Side-chain substitutions in a nanobody against an integrase family protein

The target was an integrase family protein from Enterobacteriaceae, possibly a single domain of it: MTSWLFLPARCPPQKSRRQNPPLKITTDSLFINVATRWFAVKKSSGISDVHADDIWKSLEKDVFPAIGQTPVTELKAHTLIAALEPVRARGALETLRRLTQRINKIMKFAVNSGLLDANPASTIASFSLNPCARYRRISSCAQA

The starting binder was a nanobody (VHH) of 112 residues: EVQLVESGGGLVQAGGSLRLSCVASGIDIEDDPLAWYRQPPGNERDWVATIVRYHTFYADSVKGRFTVSRDNAKNTLYLQMNSLEPEDTATYYCWDFMNEIWGQGTLVTVSS

Here is the predicted structure of the unmutated complex.
């Protein structure tokens, strides 16, 4: 005889140490929260504290002000390109390359988590990160 | 053992204020990304606020009324809730992104 045969007492809330978040993974999609979850997974993979701090600082400096509170379901390639344009405009092209790679990984994480059907960042690598394609002249690709 | 324990919930009139606490034990949460979520009766858990390092982010429905903060000396996450509305009625949970654990929740009821 188990208590489930009677009007069961209300179960206590889930105890801490549960690994299953009860949130609506398919519908809770703000970029900052997806990025935070991705960052936690990446940090737990054993990267150094210095490297983890570098990743997060770059996102909070140049990415989160533009798209942090935008649901990933509303981010399109043109939105991501627009968010990265200030980085390109100030000539920080190495930073631009790294941030685009990180945004792509975060959006891929969103797809793998069931928040999206397709990764809109997969199409921006050749258009927004190629300074030669933007500033195309002749010999040098380092201008911005 | 690693635990998060929320407290500070209760019954409050619309327009009132409450401060929720989430105390961590068995871990140091100083560097962890942390969040508050809430579950209205009969609904799914929704995001409220996130703190990462010194940056805070809020759901649009609570922006300007709620403030998330942490006190590293007490290993505690806080949620200051002002100008409460009946729609804020929910069980509030804290979440640690690094350890992937929830607290047990604290009920907030806002009466009109």
């Amino acid at each position: 005889m188990t208590s489930w045969l009677f009007l069961p007492a209300r179960c206590p809330p889930q105890k801490s140490r549960r690994q299953n978040p009860p949130l609506k993974i398919t519908t809770d999609s703000l970029f900052i929260n997806v990025a935070t979850r991705w960052f936690a997974v990446k940090k737990s993979s054993g990267i150094s504290d210095v490297h983890a701090d570098d990743i997060w600082k770059s996102l909070e400096k140049d990415v989160f002000p533009a798209i942090g509170q935008t649901p990933v379901t509303e981010l399109k390639a043109h939105t991501l390109i627009a968010a990265l344009e200030p980085v390109r405009a100030r000539g920080a092209l190495e930073t631009l390359r790294r941030l685009t790679q990180r945004i792509n990984k975060i959006m891929k994480f969103a797809v793998n988590s069931g928040l999206l059907d397709a990764n809109p960042a997969s199409t921006i690598a050749s258009f927004s990160l190629n300074p030669c394609a933007r500033y195309r002249r002749i010999s040098s690709c380092a201008q911005a | 053992e690693v635990q998060l324990v929320e407290s500070g919930g209760g019954l409050v009139q619309a327009g009132g204020s409450l401060r929720l606490s989430c105390v961590a034990s068995g871990i140091d949460i100083e560097d962890d990304p942390l969040a508050w979520y809430r579950q209205p009766p009969g609904n799914e858990r929704d995001w409220v606020a996130t703190i990462v390092r010194y940056h805070t982010f809020y759901a649009d429905s609570v922006k300007g009324r709620f403030t998330v903060s942490r006190d590293n000396a007490k290993n505690t996450l806080y949620l200051q809730m002002n100008s409460l509305e009946p729609e804020d009625t929910a069980t509030y949970y804290c979440w640690d992104f690094m350890n992937e654990i929830w607290g047990q929740g604290t009920l907030v009821t806002v009466s009109s």

The site was largely helical, with residues numbered here sequentially along each chain, not by an antibody scheme. The nanobody's CDR2 lay against the target's Ile32, Asn33, Asp53, Trp56, Glu60 and Phe64. CDR1 touched target Thr36, and CDR3 covered Thr36, Arg37, Ala40 and Lys43. Framework residues met the target's Asp28, Leu30 and Asn33, as well as a loop carrying Pro21, Leu23 and Lys24.

All structures and binding effects described here were predicted by computation, and none was measured in an experiment. Each mutant was made from, and compared with, the best design so far, called the incumbent.

H55Y, in CDR2, was predicted to be harmless, with no real gain either. The binder's His55 had packed against target Glu60 and hydrogen-bonded to it, whereas tyrosine kept only the packing. In the framework, Arg45 gained contact with target Leu23 while Glu44 lost contact with target Lys24. These changes may have roughly cancelled, and the starting design remained the incumbent.

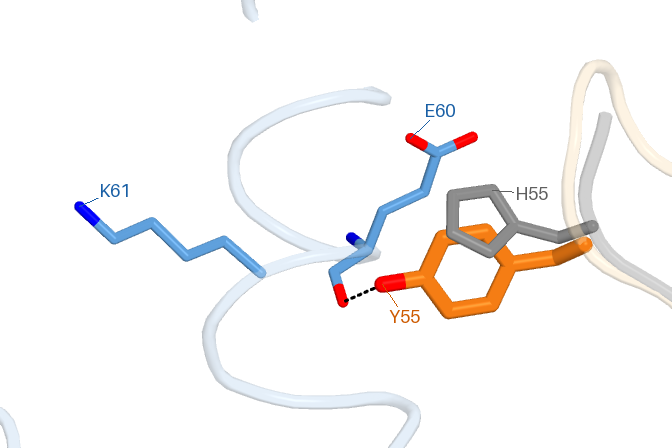
H55Y near target Glu60 and Lys61, with the old side chain in gray, the new one in orange and target residues in blue. Dashes in these pictures mark polar contacts in a single prediction; the text counts only contacts that most of the models share.

Y58H, also in CDR2, was predicted to boost binding. Tyr58 had only grazed Gln69 in a target loop, but the binder shifted in the mutant and His58 hydrogen-bonded to Gln69 through its backbone. Since the histidine ring did not make that bond, the benefit may have come from how the nanobody settled on the target. This mutant became the incumbent.

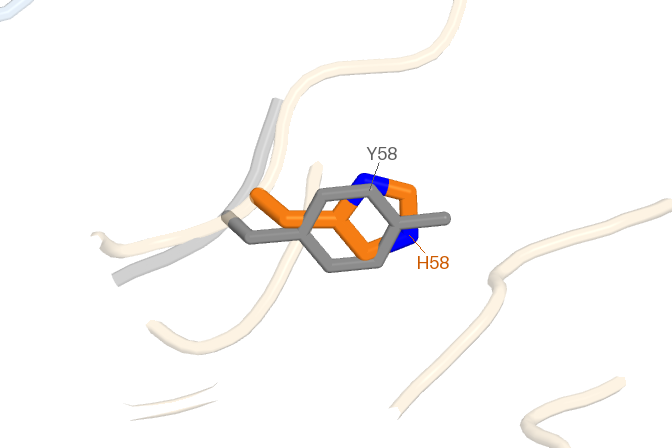
Y58H, with no target residue close enough to be drawn.

R53G brought a large predicted loss. The binder's Arg53, in CDR2, had formed a salt bridge with the target's Asp53, and the glycine mutant could not be placed on the target with confidence. Glycine removes the charge and loosens the backbone, and either could have contributed.

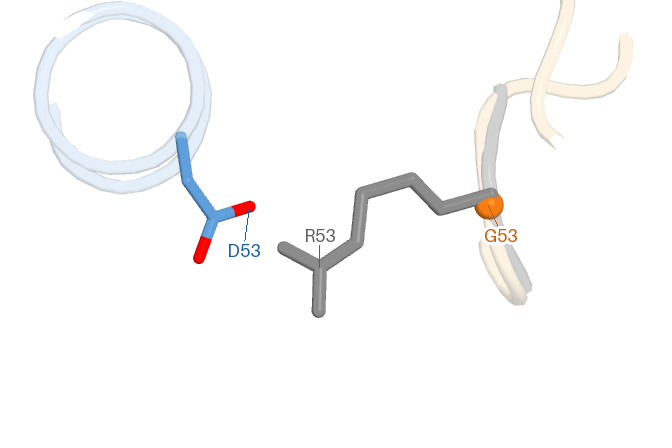
R53G beside target Asp53, with the mutant laid onto the incumbent's pose.

H55N was predicted to diminish binding sharply. No reliable model of the complex emerged to show what became of His55's hydrogen bond and packing with target Glu60. Asparagine can form hydrogen bonds but lacks the ring that histidine and tyrosine share, which suggested that polarity alone was not enough here.

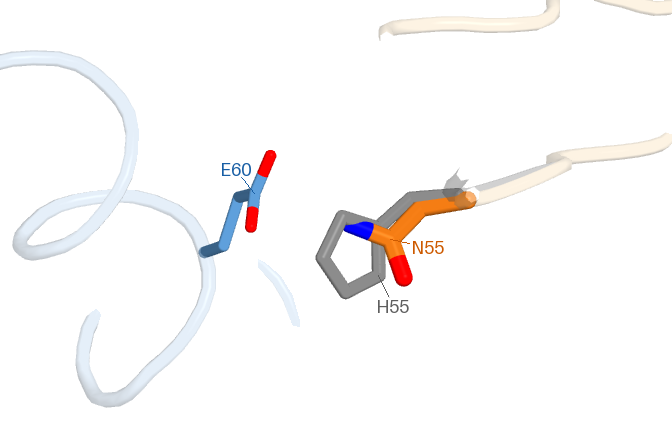
H55N beside target Glu60, with the mutant overlaid on the incumbent's pose.

H55R was predicted to be harmful, though less so than asparagine. A positive charge might seem to suit target Glu60, yet Arg55 only packed against it, with no salt bridge to replace histidine's hydrogen bond. The binder also moved, bringing its Arg53 against target Trp56 and close to the like-charged target Lys57. The missing bond and possible repulsion could both have counted against the mutant.

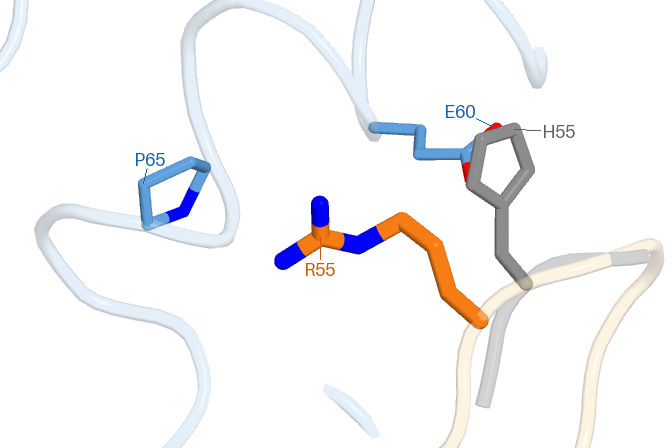
H55R with target Glu60 and Pro65.

For F97I, in CDR3, the predicted loss was large. Phe97 had rested on Thr36 and Arg37 of a target helix, and with isoleucine the binding arrangement became uncertain. Isoleucine is also hydrophobic, but its short, branched shape was probably a poor replacement for a flat ring.

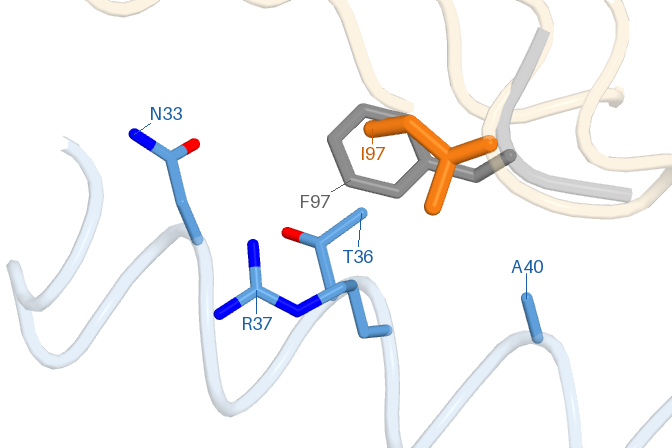
F97I laid onto the incumbent's pose, with target Asn33, Thr36, Arg37 and Ala40.

P33N, in CDR1, was predicted to diminish binding. The binder's Pro33 had simply packed on target Thr36. Asparagine kept that contact and added hydrogen bonds to the Thr36 backbone and to target Lys43, so the contacts did not explain the loss. Proline may have held the loop in a useful shape, and exposed hydrogen bonds often add little because they replace bonds to water.

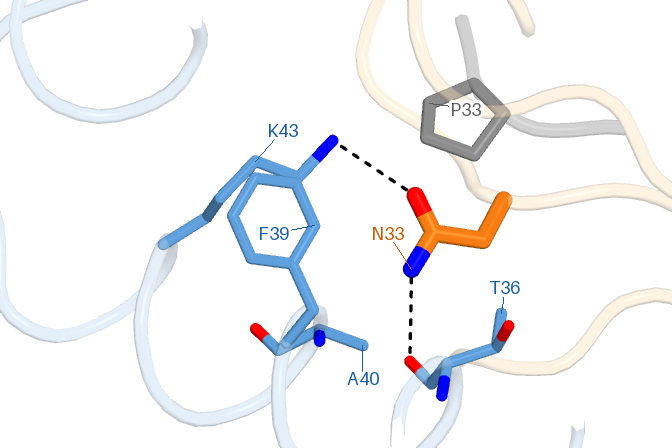
P33N with target Thr36, Phe39, Ala40 and Lys43.

F97P was predicted to be very harmful. Where Phe97 had covered target Thr36 and Arg37, the mutant offered no trustworthy pose. Proline's small ring folds back onto its own backbone, so it probably lacked the reach of phenylalanine and may also have distorted CDR3.

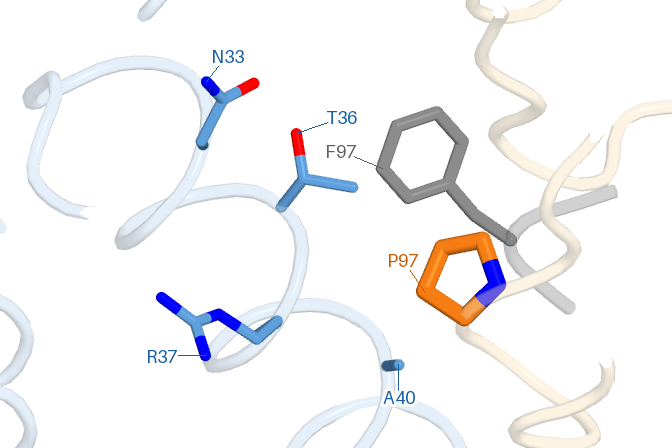
F97P with target Asn33, Thr36, Arg37 and Ala40.

R53K, although it preserved the charge, was predicted to diminish binding greatly. Arginine's salt bridge to target Asp53 gave way to a complex that could not be modelled confidently. Taken with the glycine result, this suggested a need for arginine itself, whose longer side chain ends in a flat group that can engage both oxygens of a carboxylate.

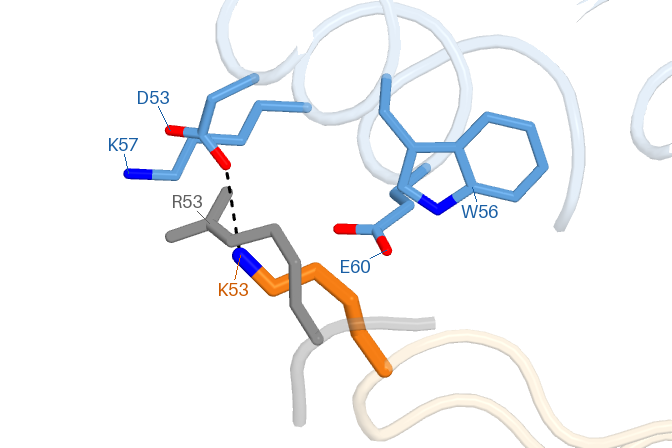
R53K with target Asp53, Trp56, Lys57 and Glu60.

T50D, in CDR2, gave a steep predicted loss. The binder's Thr50 had hydrogen-bonded to target Asn33, and the aspartate mutant had no dependable placement. A plausible reason was the cost of burying a negative charge where a small neutral side chain had been, with only an uncharged amide as its partner.

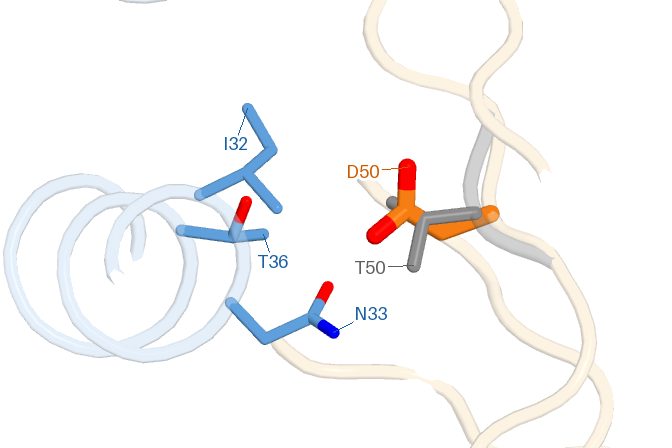
T50D superimposed on the incumbent's pose, with target Ile32, Asn33 and Thr36.

F97E was predicted to be highly harmful. Glutamate might in principle have paired with target Arg37, but no convincing complex was obtained. As with isoleucine and proline, the ring that lay on target Thr36 and Arg37 was gone, and a complementary charge apparently could not make up for it.

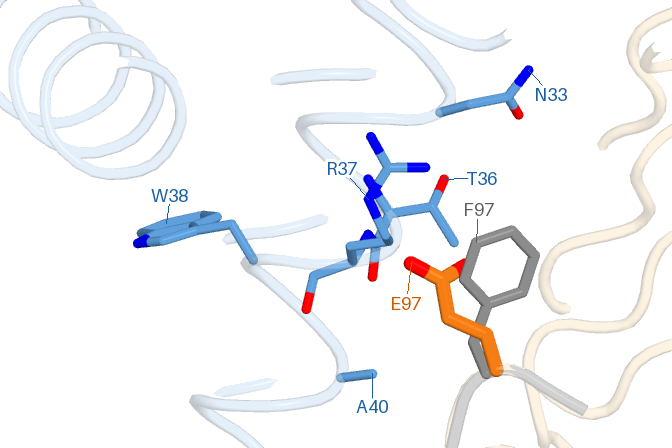
F97E laid onto the incumbent's pose, with target Asn33, Thr36, Arg37, Trp38 and Ala40.

With V52H, in CDR2, came a large predicted loss. The binder's Val52 had packed against target Trp56, while the histidine mutant's position on the target was left in doubt. A bigger, more polar side chain may have crowded a spot suited to a compact hydrophobic one.

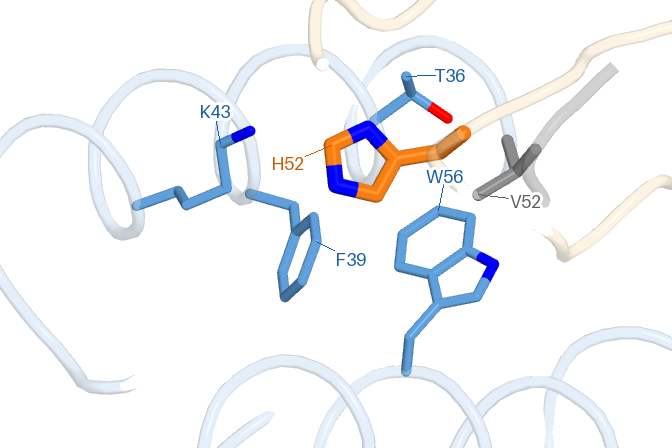
V52H with target Thr36, Phe39, Lys43 and Trp56.

F97L was predicted to diminish binding severely, again without a credible pose. Leucine comes fairly close to phenylalanine in size and hydrophobicity, yet it did not stand in for the ring on target Thr36 and Arg37. This strengthened the inference that the patch favored an aromatic face, which can lie flat along an arginine side chain.

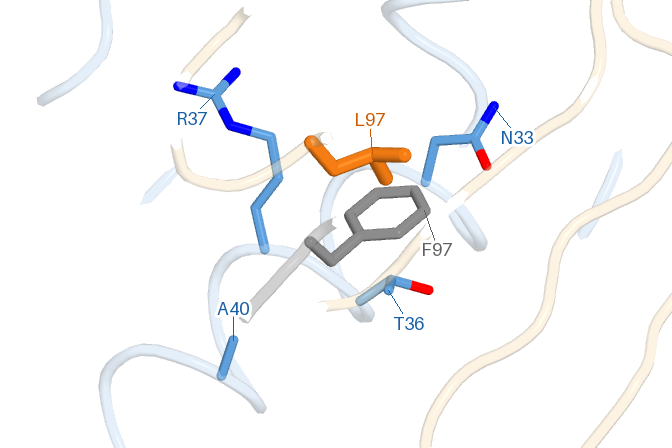
F97L with target Asn33, Thr36, Arg37 and Ala40.

F57Y, in CDR2, was predicted to be helpful. The binder's Phe57 had packed on target Ile32 and Phe64. Tyrosine kept both contacts and also reached target Trp56 and Glu60, packing against and hydrogen-bonding to each. The ring thus still served the hydrophobic side of the patch, while the added hydroxyl probably supplied the link to its polar edge. The mutant, carrying Y58H and F57Y, became the incumbent.

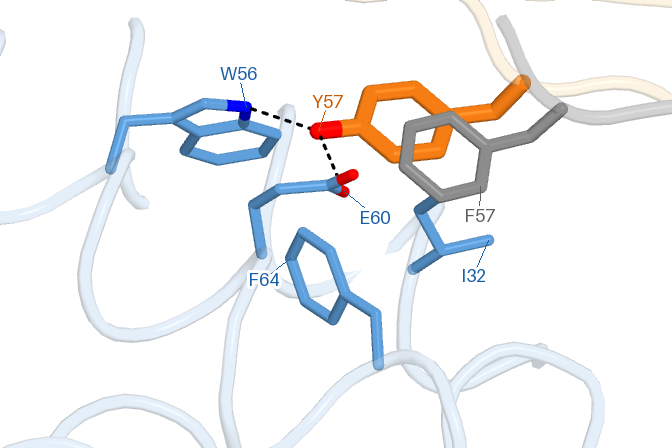
F57Y with target Ile32, Trp56, Glu60 and Phe64.

F97Y produced a predicted gain. Tyr97 packed on target Thr36 and Arg37 just as Phe97 had, with no new hydrogen bond, so the contacts left the improvement unexplained. It was, however, the only replacement here that kept an aromatic ring, in line with the earlier inference. The substitution was carried into the new incumbent.

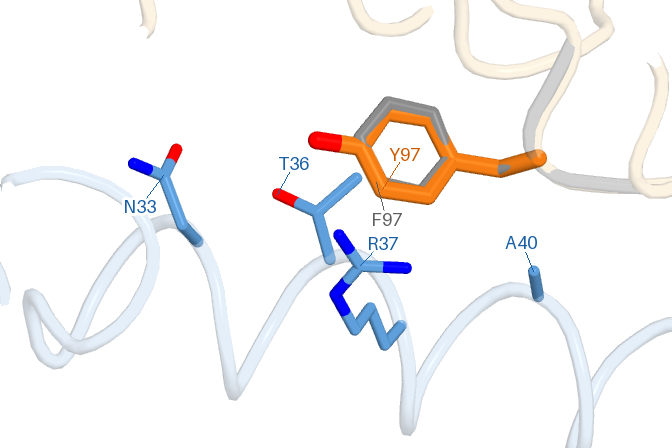
F97Y with target Asn33, Thr36, Arg37 and Ala40, the previous binder laid onto the new pose.

H55Y, tried again on this incumbent, was predicted to boost binding. By now His55 packed on target Trp56 and Glu60 without its earlier hydrogen bond. Tyr55 touched the same residues, while the binder's Asp31 lost a backbone hydrogen bond to target Lys43. The contacts offered no clear reason for the gain, but tyrosine may have provided a broader packing surface at a position that no longer had a hydrogen bond to lose. The substitution was kept.

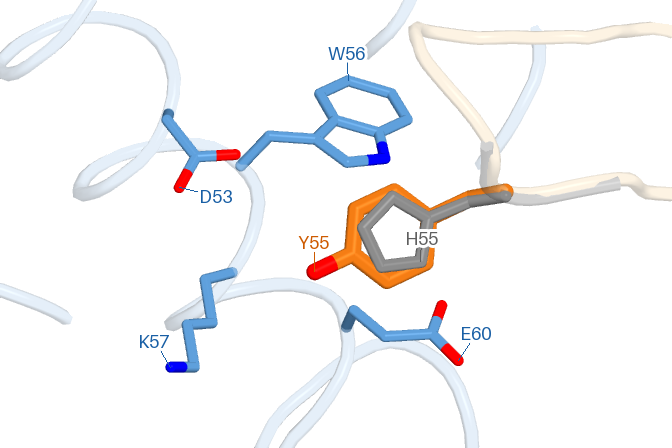
H55Y with target Asp53, Trp56, Lys57 and Glu60.

The best design overall combined H55Y, F57Y, Y58H and F97Y. It had a confidently modelled interface and a large predicted gain over the starting nanobody.

Its sequence was: EVQLVESGGGLVQAGGSLRLSCVASGIDIEDDPLAWYRQPPGNERDWVATIVRYYTYHADSVKGRFTVSRDNAKNTLYLQMNSLEPEDTATYYCWDYMNEIWGQGTLVTVSS

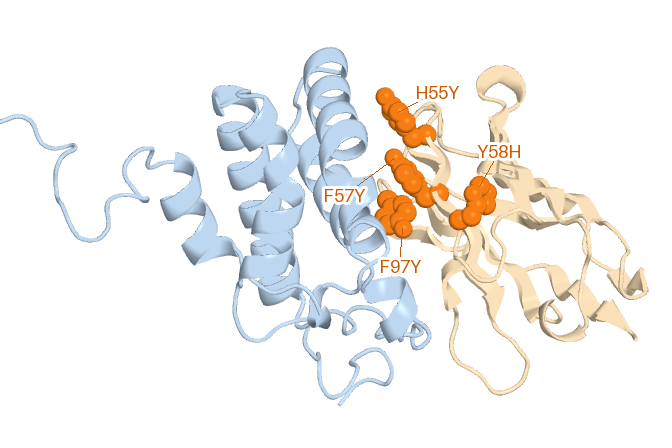
The whole final complex, with the target in pale blue, the binder in pale orange and the side chains that differ from the start as orange spheres.

Against this target, the predictions favored aromatic side chains on the helical surface: tyrosine at binder position 97 over target Thr36 and Arg37, at 55 against Trp56 and Glu60, and at 57, where it could pack on Ile32 and Phe64 and hydrogen-bond to Trp56 and Glu60. They also favored arginine at binder position 53 for the salt bridge to target Asp53, a compact valine at 52 against target Phe39 and Trp56, proline at 33, histidine at 58 and the neutral threonine at 50. Untested but persistent contacts came from binder Met98 on target Ala40 and Lys43, and from the framework, where Tyr37, Asp46, Trp47 and Trp102 met the target's Asp28, Lys24, Asn33 and Leu23, respectively.

The predictions disfavored giving up the aromatic ring at binder position 55 or 97, even for a charge that looked complementary, and replacing Arg53, even with lysine. They also went against aspartate at 50, histidine at 52 and asparagine at 33, despite that asparagine's extra hydrogen bonds. On the whole, they favored keeping the shape of a well-placed side chain and building on it, and reconsidering a neutral substitution once its neighbors had changed.